# Mutating a minibinder against FlgN

The target is the flagellar biosynthesis protein FlgN from Eubacteriales.

Target sequence: MSPELKVIIYEQRKMFKELLNLLDEQYDLILGKDPTLLDKVARKLENVSRDIAKLEIQRRNIVGSDFSMGNLIEENDDKNIKEAYEEIKSTIKMIEVQKESNHVILKQKLFFTKKMLNVIKPSQGTGTYNYCGQVGK

Starting binder: MSSSSSDSSLEEFEKVLERMLKREKKREKREEERKKKGITFESLFFNLSDDEDVGDDVVIEEVADFLLV

Predicted structure:
Amino acid sequence: MSPELKVIIYEQRKMFKELLNLLDEQYDLILGKDPTLLDKVARKLENVSRDIAKLEIQRRNIVGSDFSMGNLIEENDDKNIKEAYEEIKSTIKMIEVQKESNHVILKQKLFFTKKMLNVIKPSQGTGTYNYCGQVGK
Amino acid sequence: MSSSSSDSSLEEFEKVLERMLKREKKREKREEERKKKGITFESLFFNLSDDEDVGDDVVIEEVADFLLV
Repeated sequence: MSPELKVIIYEQRKMFKELLNLLDEQYDLILGKDPTLLDKVARKLENVSRDIAKLEIQRRNIVGSDFSMGNLIEENDDKNIKEAYEEIKSTIKMIEVQKESNHVILKQKLFFTKKMLNVIKPSQGTGTYNYCGQVGK
Repeated sequence: MSSSSSDSSLEEFEKVLERMLKREKKREKREEERKKKGITFESLFFNLSDDEDVGDDVVIEEVADFLLV
């Protein structure tokens, strides 16, 4: 296995771990109330997603589309590369689980936030807007 | 968001969440199409042997489409 391919695999491991960390941060920020921080993590996620795609494209350019990465890793004696490959696969599964969790919590938080806004918003006064909008006009 | 009370910050936060969910609903339709083609997030990497139809532009689009942004 070429040194260039090993570098890409180690970089992929790093980027997938960063993606998982950012998704965990996004989960926490969805549960918070700071729109600026939530937007900030969204831009970090966009940047990491571009880096992840670029690394996979670079890997494909080195290996070619006909080669199985599983076979290349199995044939290699480098224990560190084998561990990195297994960590990448495990991290990808964790990413899928975390993204689904973020989706679920997004729906629940939006529903709760809308309910809170309705409680605050109609506190303006007595007589309700029905009275003002319906009777006099 | 420093404008005033938690009410204004909460309204802006709700708008961000709503925008995220709207994009997620569009993604769900595309996810169903990808599943028919056998394209999942995991399949974009290492084990995807194919090819022309899953070219570099597909990888870029599908990775970006996976995220809630």

All structures and outcomes here are computed predictions, not measurements.

## Mutant 1

After L to V at position 17, E to D at position 42 and L to F at position 68, the binder is predicted to bind much more loosely. The smaller V17 loses target K109, while D42 loses target I92 and a backbone hydrogen bond to E96 but stays near that residue's negative charge. F68 gives up a backbone hydrogen bond to target Q26. Any of these losses could matter, and the starting design remains the current lead.

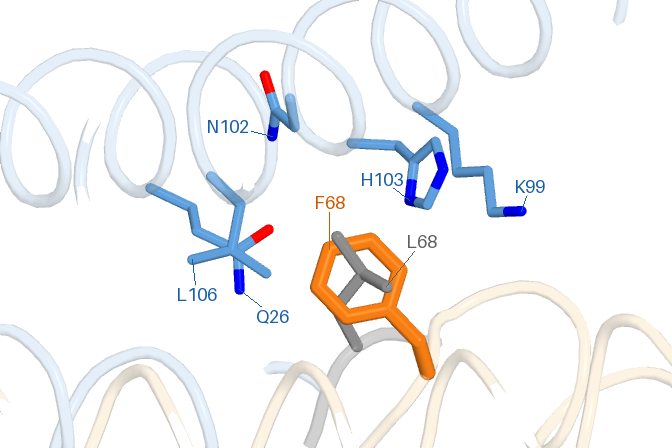
L to F at position 68 beside target Q26, K99 and N102, with the old side chain gray, the new one orange and target residues blue. Throughout, dashed lines are the polar contacts of just the one model drawn; the text goes by what most predictions agree on, which may be fewer bonds.

## Mutant 2

The mutations under test are E to L at position 42 and V to N at position 63, and the mutant is predicted to bind more loosely than the current lead. L42 escapes the like charge of target E96 and rests against K89 and I92, but loses the backbone hydrogen bond. The polar N63 leaves target S49. Removing a repulsion apparently does not cover these losses.

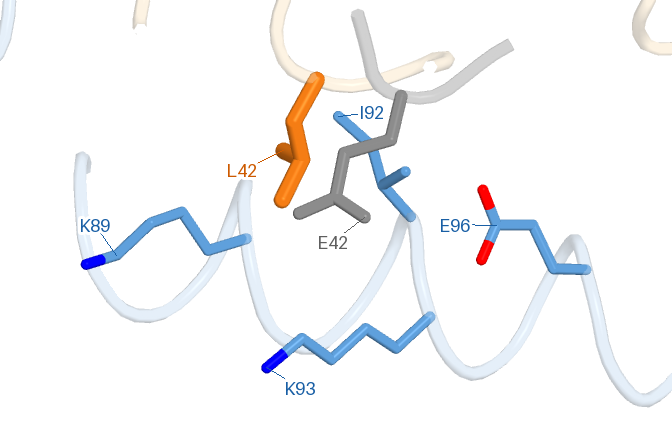
E to L at position 42, near target K89, I92 and E96.

## Mutant 3

D to E at position 7, E to K at position 33 and L to A at position 67 in the binder: predicted to be on par with the current lead. E7 settles against target I120, and position 33 has no stable partner with either charge. A67 only grazes target L45 and S49, which suggests that the leucine's packing there adds little, or that gains elsewhere offset it. The mutations are not kept.

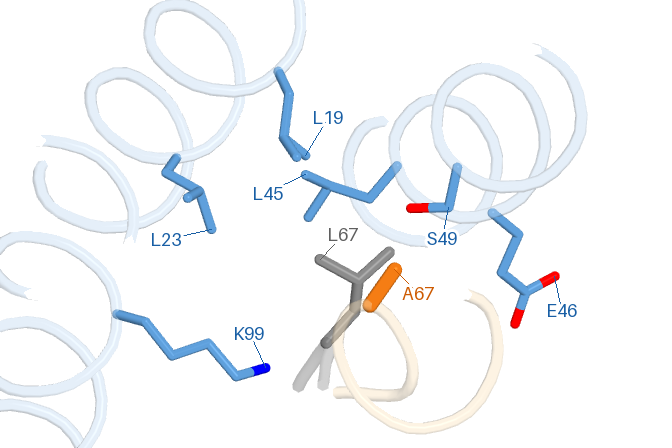
L to A at position 67, with target L19, L45 and S49.

## Mutant 4

After L to H at position 10 and E to R at position 24, the binder is expected to bind tighter. H10 leaves target T113, M116 and L117 and only brushes K33. R24 keeps target H103 but loses the salt bridge to K99. Meanwhile, binder E28 and E31 form salt bridges with target K107 and K99, respectively. This new charge pairing may outweigh the lost packing, though neither mutation is tested alone. Both enter the current lead.

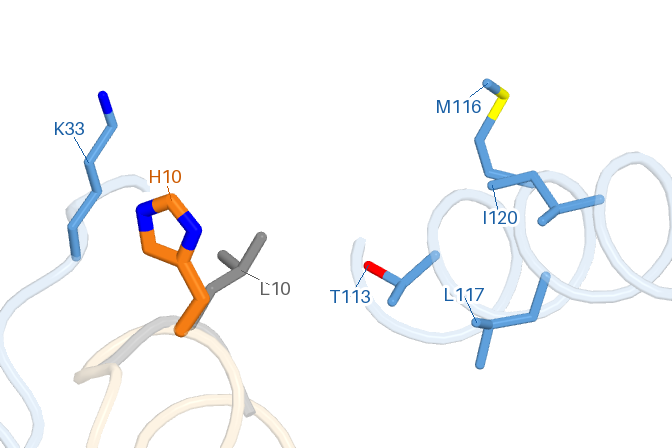
L to H at position 10, with target K33, T113, M116 and L117.

## Mutant 5

This mutant tests F to L at position 13, R to Y at position 24 and A to V at position 64, and is expected to bind more loosely than the current lead. Binder F13 lies against target I30, the G32 to D34 loop, P35 and L38, a patch that leucine only skims. Y24 gains a hydrogen bond to target H103 and V64 meets target S49 and R50, seemingly too little to compensate.

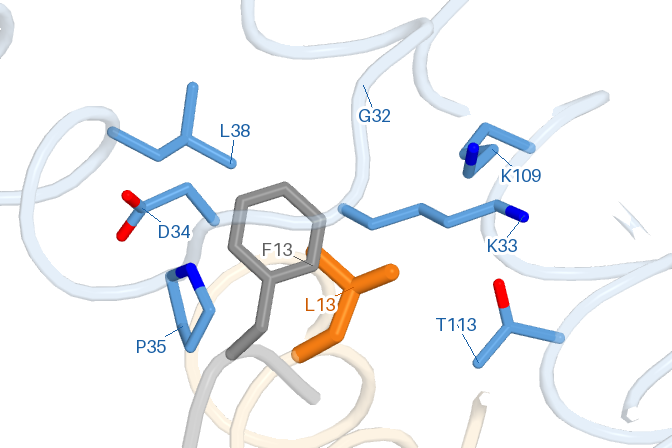
F to L at position 13, beside target G32, K33, P35 and L38.

## Mutant 6

F to L at position 13 and F to E at position 66: modelled as a poorer binder than the current lead. L13 retains only target P35. E66 trades packing against target E96 and K99 for a backbone hydrogen bond to K99. The binder shifts, and its E28 and E31 salt bridges break. Losing two broad aromatic surfaces may be what unsettles it.

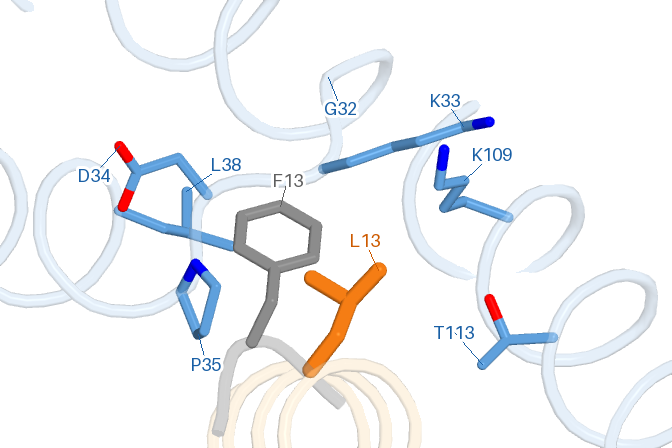
F to L at position 13, with target G32 through P35 and L38.

## Mutant 7

After E to D at position 31, F to Y at position 41 and F to V at position 66, predicted binding is far looser. D31 preserves the salt bridge to target K99, and Y41 keeps target I92 while adding a hydrogen bond to K99. V66 loses the ring's packing against target E96 and K99, and binder D56 leaves target I57. These changes do not clearly explain so large a drop.

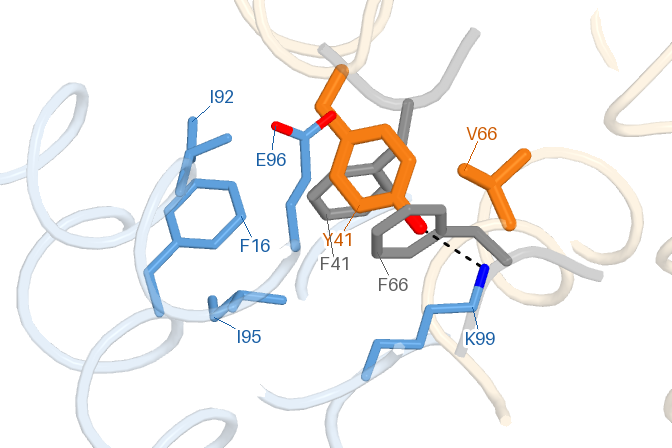
F to Y at position 41 and F to V at position 66, near target I92, E96 and K99.

## Mutant 8

Under evaluation are F to L at position 66 and L to G at position 67, and the mutant is predicted to bind much more loosely than the current lead. L66 moves from target E96 and K99 to L19, which binder L67 had covered. G67 makes only glancing contacts. Glycine has no side chain to pack and suits helices poorly, so it may loosen the end of the binder's third helix.

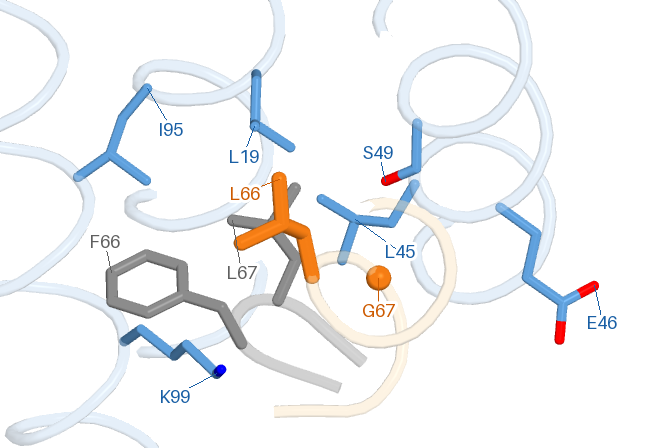
F to L at position 66 and L to G at position 67 near target L19, S49 and K99, with the old binder overlaid on the new pose.

## Mutant 9

L to W at position 17, L to Y at position 21 and F to T at position 46: expected to be a far poorer binder than the current lead. W17 reaches target P35, L38 and T113 but loses L106. Y21 loses target K107, and T46 loses target K89 and I92. The binder shifts and its F13 leaves target I30 and G32, perhaps crowded by the tryptophan.

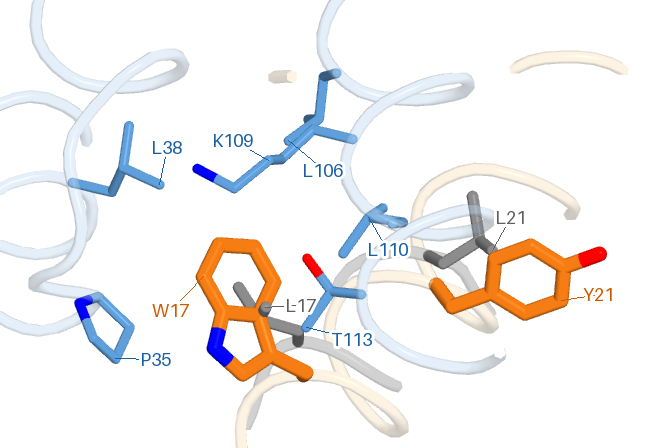
L to W at position 17 and L to Y at position 21 near target L38, L106 and L110, with the old binder overlaid on the new pose.

## Mutant 10

After F to L at position 13 and F to G at position 66, the binder is predicted to bind more loosely. As in mutant 6, L13 holds only target P35, position 66 makes just a backbone hydrogen bond to target K99, and the pose moves. The similar results with glycine and glutamate point toward the missing rings more than toward charge.

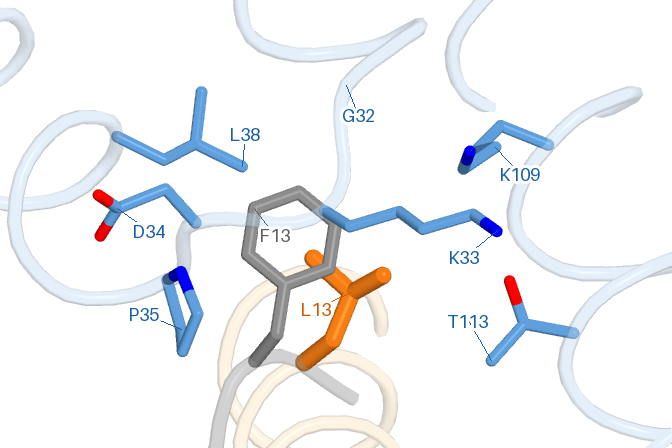
F to L at position 13, near target K33, P35 and K109.

## Mutant 11

Here the mutations are F to Y at position 13, E to K at position 33 and L to I at position 44, and modelled binding is about as tight as the current lead's. Y13 preserves much of the ring's packing and hydrogen bonds to the backbone of target I30 and G32. I44 keeps the backbone hydrogen bond to target R60, and binder K33 finds no lasting partner. The new bonds may merely repay the cost of burying a hydroxyl. Nothing is carried forward.

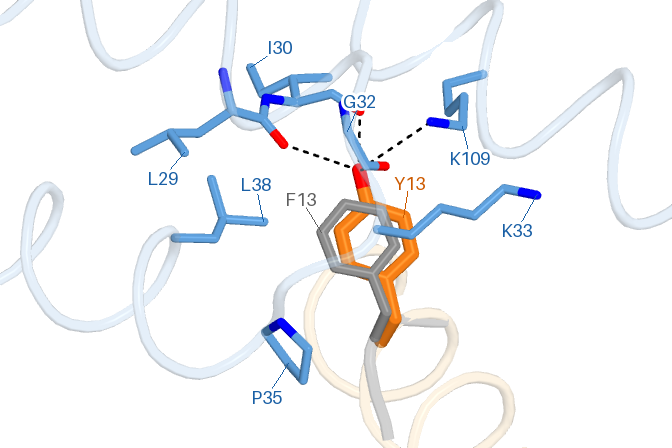
F to Y at position 13, beside target I30, G32 and P35.

## Mutant 12

F to Y at position 13 and F to R at position 66: predicted to roughly match the current lead. Y13 again hydrogen bonds to the backbone of target I30. R66 forms a salt bridge with target E96, which may make up for the lost ring, while binder E28 and E31 lose theirs. The current lead stands.

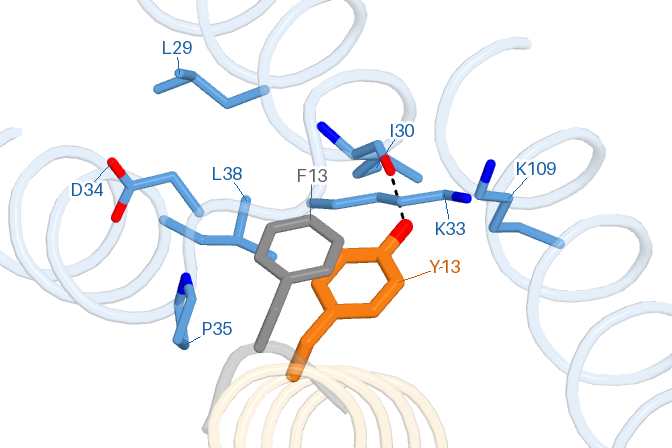
F to Y at position 13, with target I30, K33, L38 and K109.

## Mutant 13

After L to F at position 44, V to L at position 54 and L to A at position 67, the binder is expected to bind about as before. F44 adds packing against target E56 and R60, and L54 stays at the fringe of that arginine. A67 still contacts target L19 and S49. Alanine again seems tolerated, possibly because it supports the helix better than glycine. These mutations are set aside.

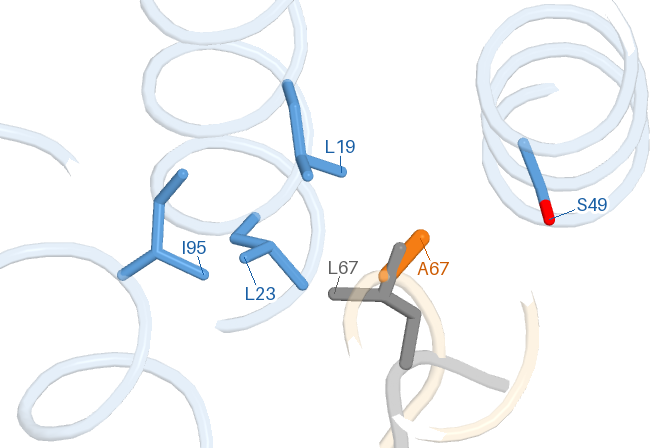
L to A at position 67, among target L19, L23, S49 and I95.

## Mutant 14

The pair being evaluated is F to L at position 13 and V to Y at position 59, and the mutant is predicted to bind about as tightly as the current lead. L13 again holds only target P35, while Y59 meets target A53, E56, I57 and R60, just as valine does. The larger tyrosine or a new salt bridge from binder E11 to target K121 may compensate, or leucine may cost less than earlier mutants suggest. The current lead is unchanged.

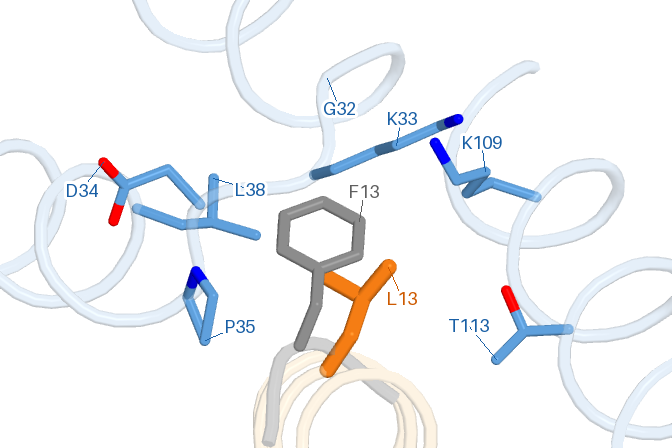
F to L at position 13, beside target D34, P35 and L38.

## Mutant 15

M to Y at position 20, D to A at position 56 and V to F at position 59: computed to be a much poorer binder than the current lead. Y20 loses target I30, though it gains A42 and a hydrogen bond to the L38 backbone. A56 nearly lets go of target I57, and F59 keeps valine's partners. Since mutant 14 accommodates a ring at 59, positions 20 and 56 are plausible causes, but neither is isolated.

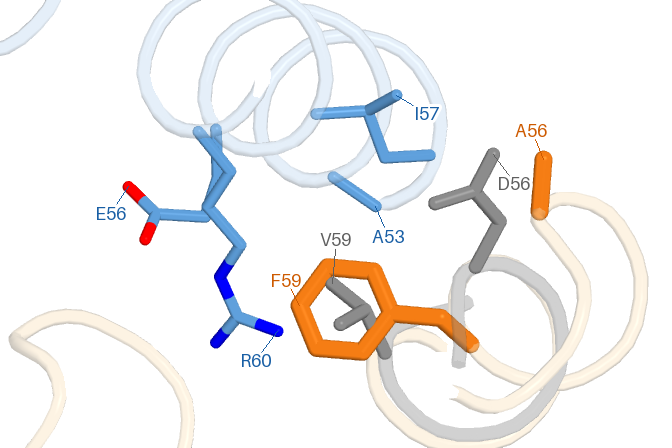
V to F at position 59 and D to A at position 56, with target A53, E56, I57 and R60.

## Mutant 16

After H to L at position 10, K to E at position 25 and L to F at position 67, the binder is predicted to bind tighter. L10 recovers target T113, M116 and L117, and position 25 still has no stable contact. F67 keeps target L19 and reaches F16, I92 and I95, a hydrophobic cluster suited to an aromatic ring. Either nonpolar gain could outweigh the loss of the binder's E28 and E31 salt bridges. All three mutations are kept.

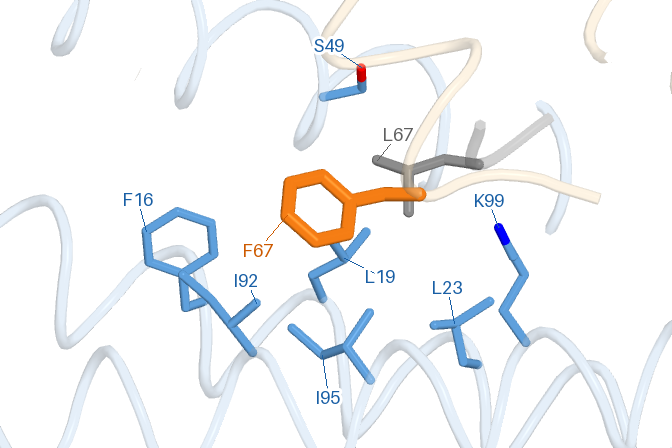
L to F at position 67, among target F16, L19, I92 and I95.

## The best design

Mutant 16 is the best overall: MSSSSSDSSLEEFEKVLERMLKRREKREKREEERKKKGITFESLFFNLSDDEDVGDDVVIEEVADFFLV

Its interface is modelled with confidence, and it is predicted to bind far better than the start. With position 10 back to leucine, the net mutations are E to R at position 24, K to E at position 25 and L to F at position 67.

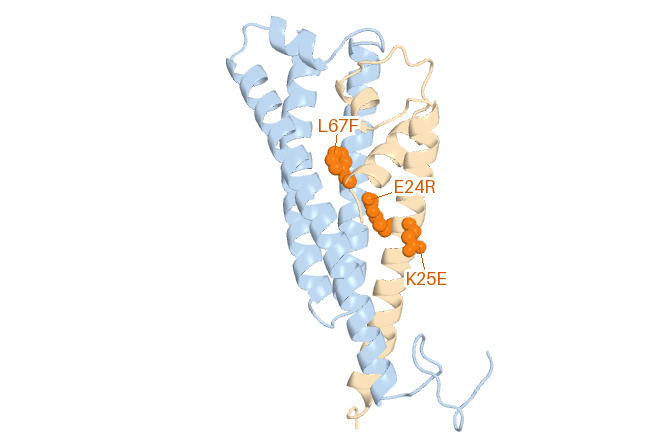
The final complex, with the target pale blue, the binder pale orange and side chains that differ from the start as orange spheres.

## What FlgN wants from a binder

The predictions favor a nonpolar face on the binder's first helix: L10 against target M116 and L117, phenylalanine or tyrosine at 13 against target I30 through L38, and L17, M20 and L21 around target L106 and L110. Complementary charges flank it, with binder E11, E18, R19 and R27 pairing with target K121, K114, D39 and E46, respectively. Binder R24 accompanies a predicted gain, but it ends up near the positive target K99 and its own role is uncertain.

Farther along, the predictions favor aromatic rings at binder positions 41, 45, 46 and 67 around target F16, L19 and Y85 through I95. Position 66 suits phenylalanine against target E96, or possibly arginine, and nonpolar V59 and V63 cover target S49 through I57.

The predictions disfavor combinations with bulky rings at binder positions 17, 20 or 21, smaller side chains at 46 or 66, or glycine at 67. Each of these comes with other mutations, so its individual cost is an inference.